The target is a transcriptional regulator of the HxlR family, from Actinomycetes.

Target sequence: MGQLKDAQAGTDSEARCQIVRSLDIVGEKWSLLIVRDALRGNTRFSEFRDSLGAPSDILATRLAKLVEAGVLEKRAYREPGSRERSSYHLTESGQGLALVIGALVQWGDEFHPYSGGASSRMVDAHDREPVELAFVTASGEALGPDEVSFVPGPAARVTW

Starting minibinder sequence: SLKDEVLDIFEEYKNKAEEIDEKGGPEEKFRITVGAFEILRDDILDNENLTEDDVKEFEEDLERILERLKQ

Predicted complex (target, then binder):
């Protein structure tokens, strides 16, 4: 895994490690939990605050960063008799982080299980049948993690 | 109190934004700071414990601070 050449500058256009770039967006405390809660349907600041118990200034900073990164988008809403408010909605990019959330759940259930079984489940949204993450070849064959290698791609700046 | 806590938070954000602007910090970091301020402003103005006079007073102060942050 390579280090970003311009990590000190904080730009993502010079990064060649997608894990580093992703952690710059979601690697701070609360950030992935906000995404989890957004995947559960939460859209309002108060909903995130009540669910997570995060200090309000930290929560606001995390939300603002996720919006800046294009993971969430800010929309206006107004309840009768109230001032205009903002709500925060997953973008297509943000929805794609469902795979990251699912990987964390699946890994945790496998190697750090709770007594009594899974605390949450992943299911097909249509028929509610259980689903799991797997590496899948172009022909549709599932591979285990020990059958997968990470190698340099065409955008790599160094061989590793 | 809630009012005092709110004002302390906004003063902290104002100072952060002024520090970034004065020192020539990253433009992205400045936008995130302003965005966080706007998010907190919206949540605080939704507080049902504020009277109409409190809301008006806060709104005027918050708008002034926000305009300075965006300049």
């Amino acid at each position: 895994m390579g280090q970003l050449k311009d990590a000190q500058a904080g730009t993502d256009s010079e990064a060649r490690c997608q894990i580093v770039r992703s952690l710059d967006i979601v690697g701070e405390k609360w950030s992935l939990l906000i995404v989890r809660d957004a995947l559960r349907g939460n859209t309002r600041f108060s909903e995130f605050r009540d669910s997570l118990g995060a200090p309000s200034d930290i929560l606001a900073t995390r939300l603002a960063k996720l919006v800046e990164a294009g993971v969430l988008e800010k929309r206006a809403y107004r309840e009768p008799g109230s001032r205009e408010r903002s709500s925060y909605h997953l973008t297509e990019s943000g929805q794609g982080l469902a795979l990251v959330i699912g990987a964390l759940v699946q890994w945790g259930d496998e190697f750090h299980p709770y007594s009594g079984g899974a605390s949450s489940r992943m299911v097909d949204a249509h028929d509610r049948e259980p689903v799991e993450l797997a590496f899948v070849t172009a022909s549709g064959e599932a591979l285990g993690p020990d059958e997968v290698s990470f190698v340099p791609g065409p955008a790599a700046r160094v061989t590793w | 109190s809630l009012k005092d806590e709110v004002l302390d938070i906004f003063e902290e954000y104002k100072n952060k934004a002024e520090e970034i602007d004065e020192k020539g910090g990253p433009e992205e970091k400045f936008r995130i700071t302003v965005g966080a301020f706007e998010i907190l402003r919206d949540d605080i103005l939704d507080n049902e414990n504020l009277t109409e006079d409190d809301v008006k007073e806060f709104e005027e102060d918050l708008e002034r601070i926000l305009e300075r942050l965006k300049q």

All structures and binding outcomes here are computed, not measured.

What does R31H/L45Q do to the starting design? In the binder's second helix, Arg31 forms a salt bridge with target Glu68, and Leu45 rests against target Arg83.

Result: Predicted affinity falls sharply, and no reliable bound structure emerges. Histidine is shorter than arginine and mostly uncharged, and glutamine is more polar than leucine, so either contact could suffer.

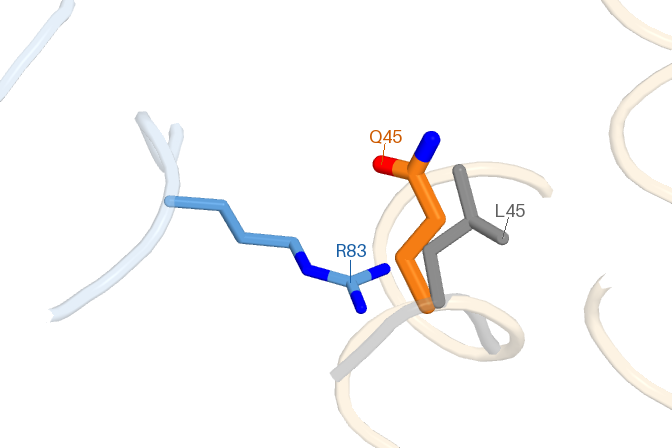
L45Q beside target Arg83, with the old side chain gray, the new one orange and target residues blue. Here and below, any dashes link polar atoms that lie close in one sampled model; the text follows the consensus of the predictions, so the two can differ.

How does I32Y/L40W fare? On the same helix, Ile32 touches target Lys65 and Glu68, while Leu40 lies against target Ser56, Asp57 and Ala60.

Result: The predicted effect is strongly negative. The model cannot place the binder with confidence, perhaps because the aromatic rings need more room than this surface offers.

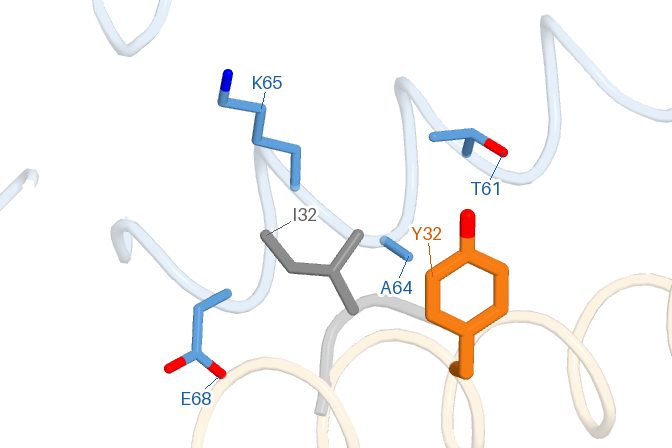
I32Y overlaid near target Thr61, Ala64, Lys65 and Glu68.

What about I39K/D42W? Binder Ile39 nestles among target Phe45, Ala60, Leu63, Ala64 and Tyr88, and binder Asp42 hydrogen-bonds to target Ser86.

Result: The pair is expected to hurt badly, leaving the binding geometry uncertain. Burying lysine's charge in a hydrophobic patch is probably costly, and tryptophan may fit poorly in place of a small polar group.

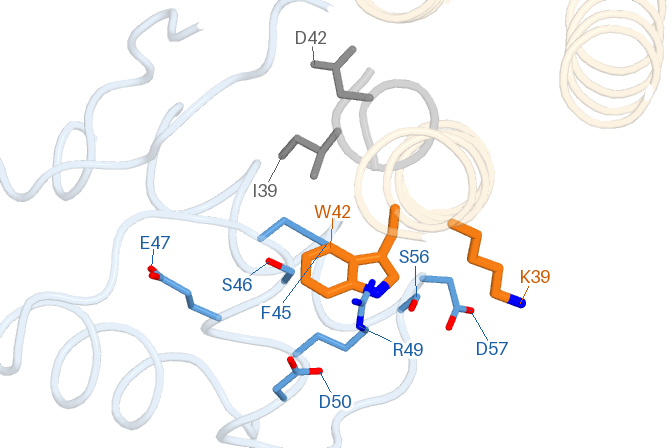
I39K/D42W overlaid near target Phe45, Ser46, Arg49 and Asp57.

How does the binder respond to I39W/L40W? Ile39 occupies that hydrophobic patch, and its neighbor Leu40 covers target Ser56, Asp57 and Ala60.

Result: By the model, it is far less likely to bind and has no dependable placement. Two adjacent tryptophans keep the surface hydrophobic but probably overcrowd it.

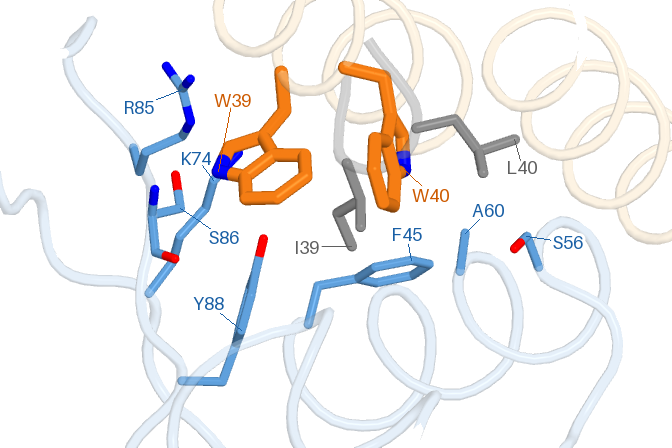
I39W/L40W overlaid near target Phe45, Ser56, Ala60 and Tyr88.

What follows from R31P/D42E? The binder's Arg31 pairs with target Glu68, and its Asp42 with target Ser86.

Result: This is predicted to be very harmful, with no clear docking arrangement. Proline removes the positive charge and tends to distort a helix, which may matter more than lengthening the acid.

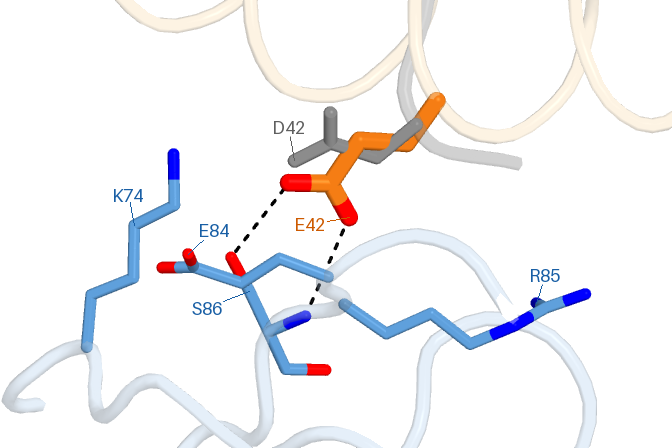
D42E near target Lys74, Glu84, Arg85 and Ser86.

What happens with E48P/E67N? Binder Glu48 lies in the loop after the second helix and Glu67 in the third helix, and neither steadily touches the target.

Result: Predicted affinity rises greatly, and this becomes the working design. The new residues also stay off the target, and Asp42 loses its hydrogen bond to target Ser86, so contacts do not explain the gain. Proline may stiffen the loop, or shedding two negative charges may suit the binder.

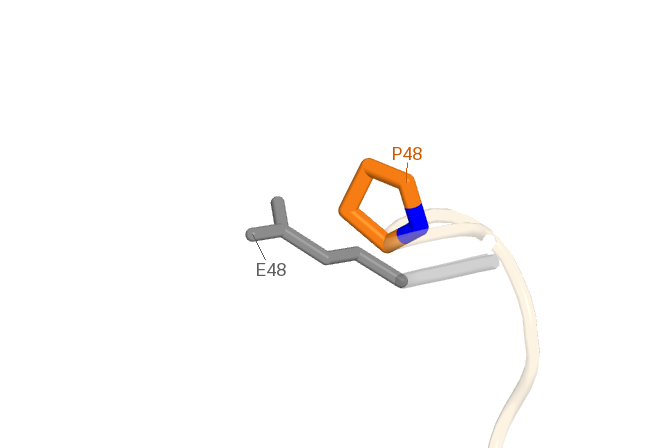
Close-up of E48P, with no target residue near enough to draw.

What does I20V/E52K do to this working design? Binder Ile20, in the first helix, and Glu52, in the third, have no lasting target contacts.

Result: The predicted effect is large and negative. Neither replacement reaches the target, so the cause is unclear, though the smaller valine might loosen the binder's own packing.

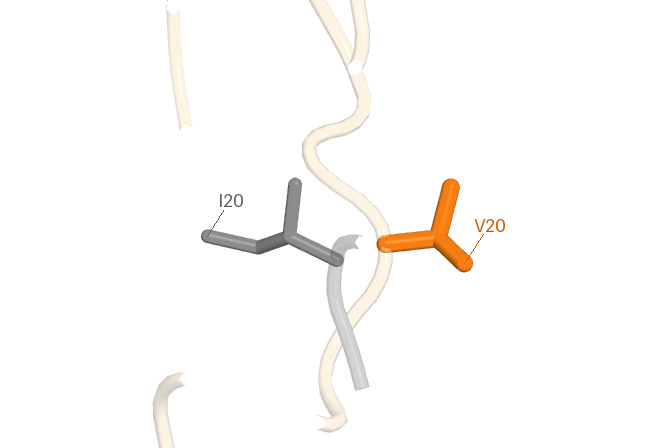
I20V in an overlay, with no target residue in range.

And L7K/D21K? Both positions are in the binder's first helix, without regular contact with the target.

Result: The edits are predicted to be helpful and join the working design. Neither lysine makes a steady contact. Reducing the binder's net negative charge might contribute, but the interface offers no direct explanation.

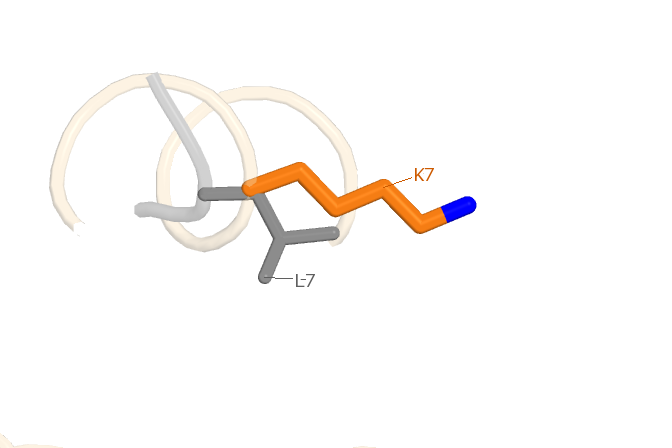
Close-up of L7K, with no target residue nearby.

Where does R31I/I32D lead? Binder Arg31 bridges to target Glu68, and Ile32 now lies against target Ala64, Lys65 and Glu68.

Result: Predicted affinity drops steeply, and the binder's position becomes unreliable. A likely reason is that target Glu68 loses its positive partner and gains a repelling neighbor.

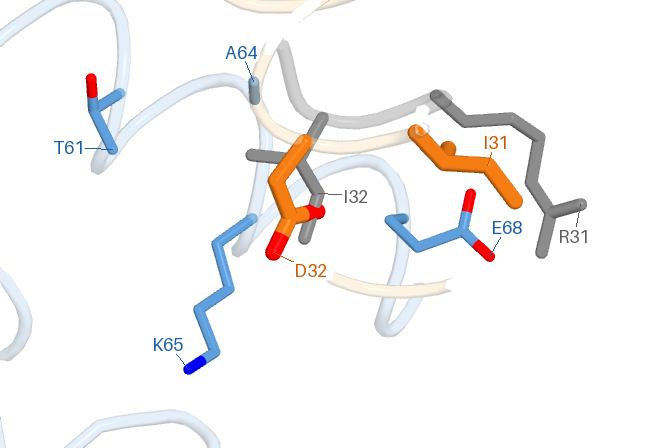
R31I/I32D near target Thr61, Ala64, Lys65 and Glu68.

What is the effect of E28R/I39L? Binder Glu28, early in the second helix, touches target Glu68, while Ile39 sits in the hydrophobic patch.

Result: The model finds this variant much less likely to bind. Arg28 touches target Glu68 without forming a salt bridge, and Leu39 keeps most of the patch but loses target Phe45. Binder Tyr13 also lets go of target Asp57. New links from binder Asp43 to target Ser56 and binder Glu59 to target Arg83 apparently do not compensate. Isoleucine's exact shape may matter, although this trial cannot isolate it.

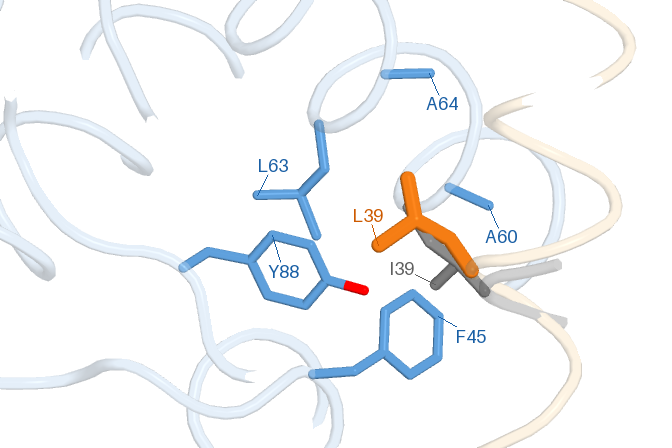
I39L among target Phe45, Ala60, Leu63, Ala64 and Tyr88.

How about A36E/D42F? Binder Ala36 faces target Ala60, and Asp42 now holds target Arg83 through a salt bridge and a backbone hydrogen bond.

Result: These edits are expected to hurt severely, and no trustworthy complex is found. Glutamate probably crowds a close approach between helices, while phenylalanine cannot supply the salt bridge.

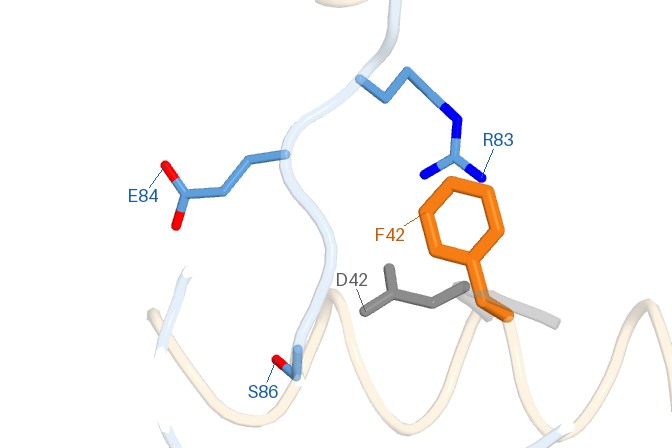
D42F overlaid near target Arg83, Glu84 and Ser86.

What comes of R31K/D61L? Binder Arg31 is paired with target Glu68, whereas Asp61, in the third helix, has no stable target contact.

Result: The predicted effect is negative. Lys31 still touches target Glu68 but loses the salt bridge, and Leu61 makes no steady contact. Binder Ile32 slips off target Ala64, while the Asp43 and Glu59 links seen with E28R/I39L reappear. Arginine's reach and broad charged tip may serve here in a way that lysine's charge does not.

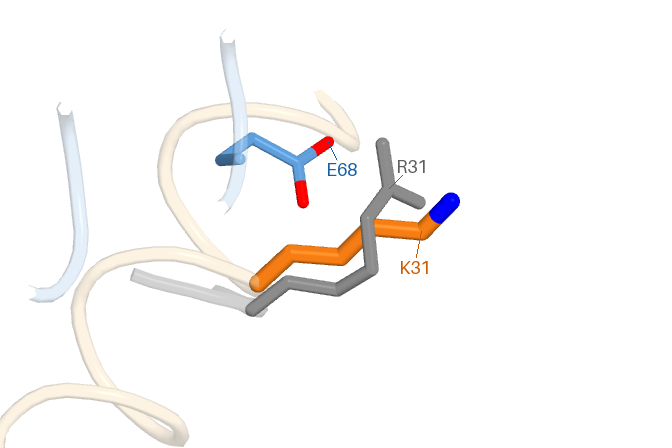
R31K beside target Glu68.

How does Y13L/E38D compare? Binder Tyr13, in the first helix, leans on target Asp57 and hydrogen-bonds to its backbone. Binder Glu38, in the second, forms a salt bridge with target Lys74.

Result: Predicted affinity falls. Asp38 keeps the salt bridge and binder Asp42 regains target Ser86, but Leu13 makes no steady target contact. Losing the tyrosine could matter at the interface or within the binder's fold, and the shorter acid may contribute too.

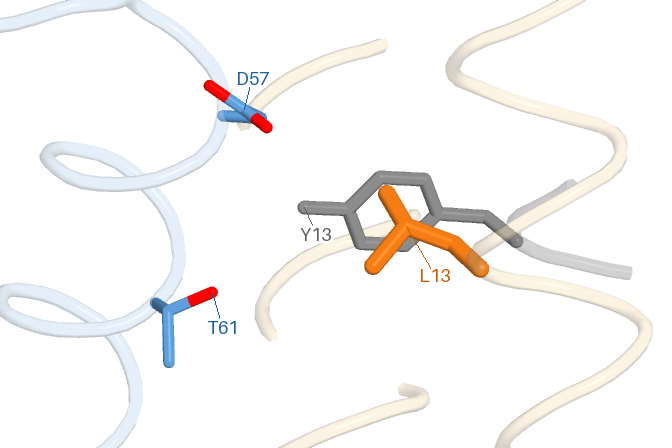
Y13L near target Asp57 and Thr61.

What does I44Y/E59A bring? Binder Ile44, in the second helix, has no steady target contact, and Glu59, in the third, only grazes target Arg83.

Result: The pair is expected to help, and it is carried into the working design. Neither new residue holds the target, but binder Leu40 gains target Phe45 and binder Asp42 settles against target Arg83. Binder Tyr13 and Leu40 both leave target Asp57, and binder Glu28 nears the like charge of target Glu68. The gain may come from a subtle reseating of the binder, for which the tyrosine's hold on Asp57 seems dispensable.

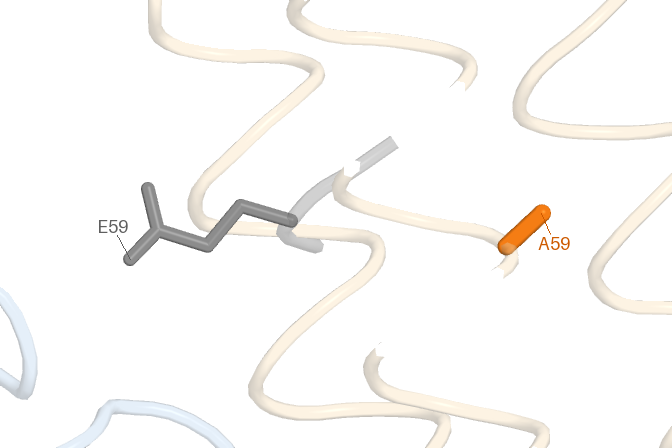
E59A in an overlay, with no target residue close enough to show.

What happens under A36F/I39L? Binder Ala36 meets target Ala60, one helical turn from Ile39 in the hydrophobic patch.

Result: The edits are predicted to be very harmful, and the model settles on no convincing arrangement. Leu39 still allowed docking alongside E28R, so the bulky Phe36 is a plausible added obstacle.

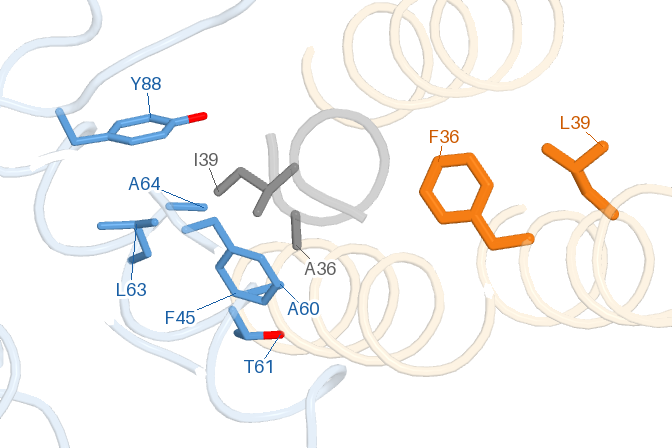
A36F/I39L overlaid near target Phe45, Ala60, Thr61 and Tyr88.

What about S1G/P26S? Ser1 begins the binder and Pro26 lies in the loop before its second helix, and neither engages the target.

Result: By the model, binding becomes less likely. The replacements make no steady contacts. Binder Tyr13 returns to target Asp57 and Thr61, while the gains of Leu40 on target Phe45 and Asp42 on target Arg83 are undone. A more flexible loop may let the second helix shift.

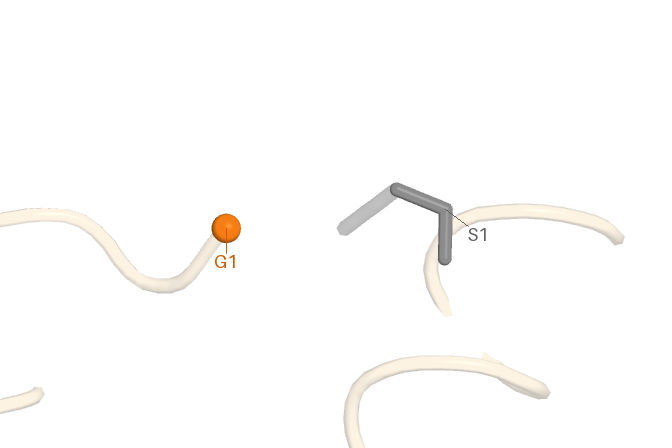
S1G in an overlay, with no target residue within range.

How does D8E/K23E turn out? Binder Asp8 and Lys23 lie in the first helix and make no sustained target contact.

Result: The pair is predicted to be harmless but brings no clear benefit, so the working design stays. Both glutamates remain off the target. Added negative charge is tolerated here, which suggests that net charge alone is a poor guide.

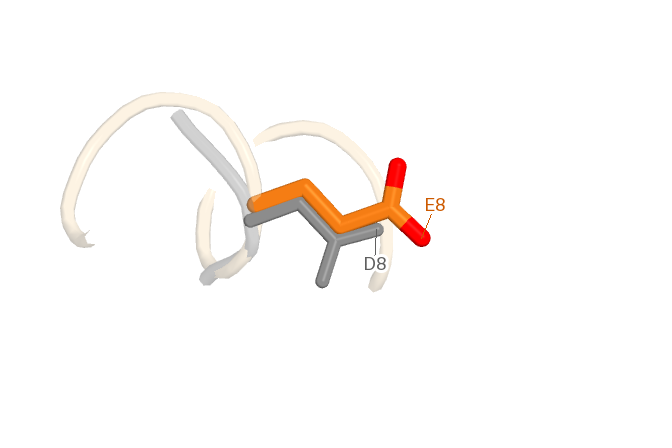
Close-up of D8E, with no target residue close by.

What does I32L/I39G do? Binder Ile32 lies along target Ala64, Lys65 and Glu68, and Ile39 fills the patch around target Phe45 and Tyr88.

Result: Predicted affinity plunges, with no credible bound structure. Glycine probably leaves the patch empty and weakens the helix, a more drastic change than leucine at position 32.

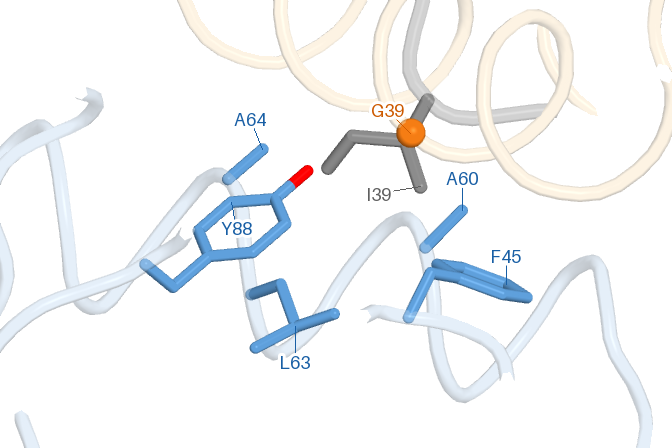
I39G among target Phe45, Ala60, Leu63, Ala64 and Tyr88.

What is the effect of A36L/D61N? Binder Ala36 rests on target Ala60, and binder Asp61 now touches the like-charged target Asp57.

Result: The predicted effect is heavily negative, and the docking is uncertain. Asparagine should ease the repulsion, so suspicion falls on leucine, which, like glutamate and phenylalanine before it, may be too large for position 36.

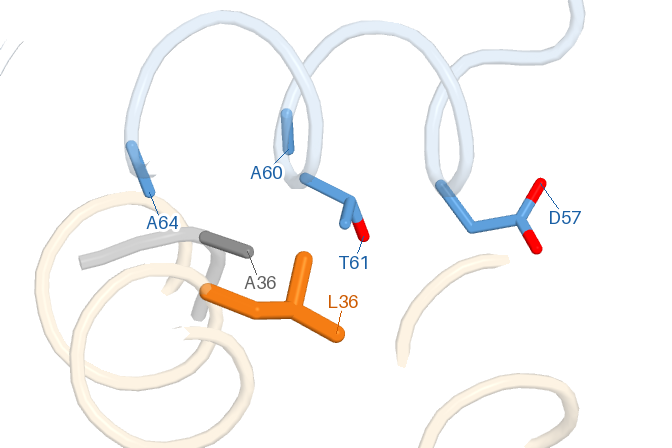
A36L near target Asp57, Ala60, Thr61 and Ala64.

The best design overall carries L7K/D21K/I44Y/E48P/E59A/E67N. It is predicted to bind far better than the starting design, with a confidently modelled interface.

Final sequence: SLKDEVKDIFEEYKNKAEEIKEKGGPEEKFRITVGAFEILRDDYLDNPNLTEDDVKEFAEDLERILNRLKQ

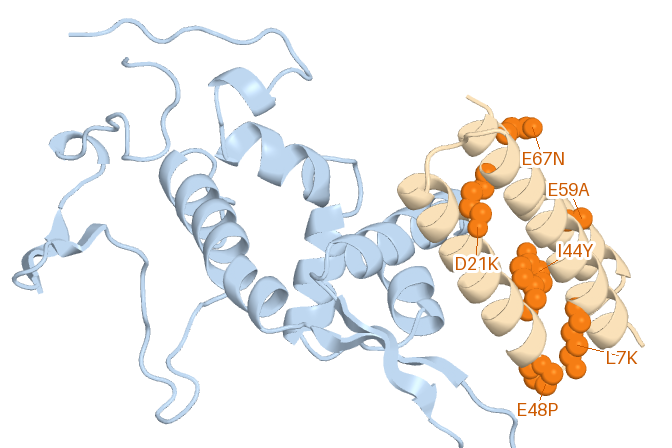
The final complex, with the target pale blue, the binder pale orange and side chains that differ from the start as orange spheres.

The predictions favor a binder whose second helix carries the interface with closely fitting side chains. Ile39 fills the patch of target Phe45, Ala60, Leu63, Ala64 and Tyr88. Around it, a small Ala36 faces target Ala60, and the medium-sized hydrophobic Ile32 and Leu40 cover the flanks.

Complementary charges surround this center. Binder Arg31 pairs with target Glu68, Glu38 with target Lys74, Asp42 with target Arg83, Asp43 with target Arg49, and Asp46 with target Arg83 and Arg85. From the binder's third helix, Arg64 and Arg68 bridge to target Asp57.

The predictions disfavor enlarging position 36, putting aromatic bulk at 32, 40 or 42, and replacing Ile39 or Arg31, even conservatively. Because the edits came in pairs, each of these attributions is an inference. The favored edits all lie at positions with little or no target contact, so the model points toward preserving the binding face and tuning the scaffold around it, where edits can also hurt.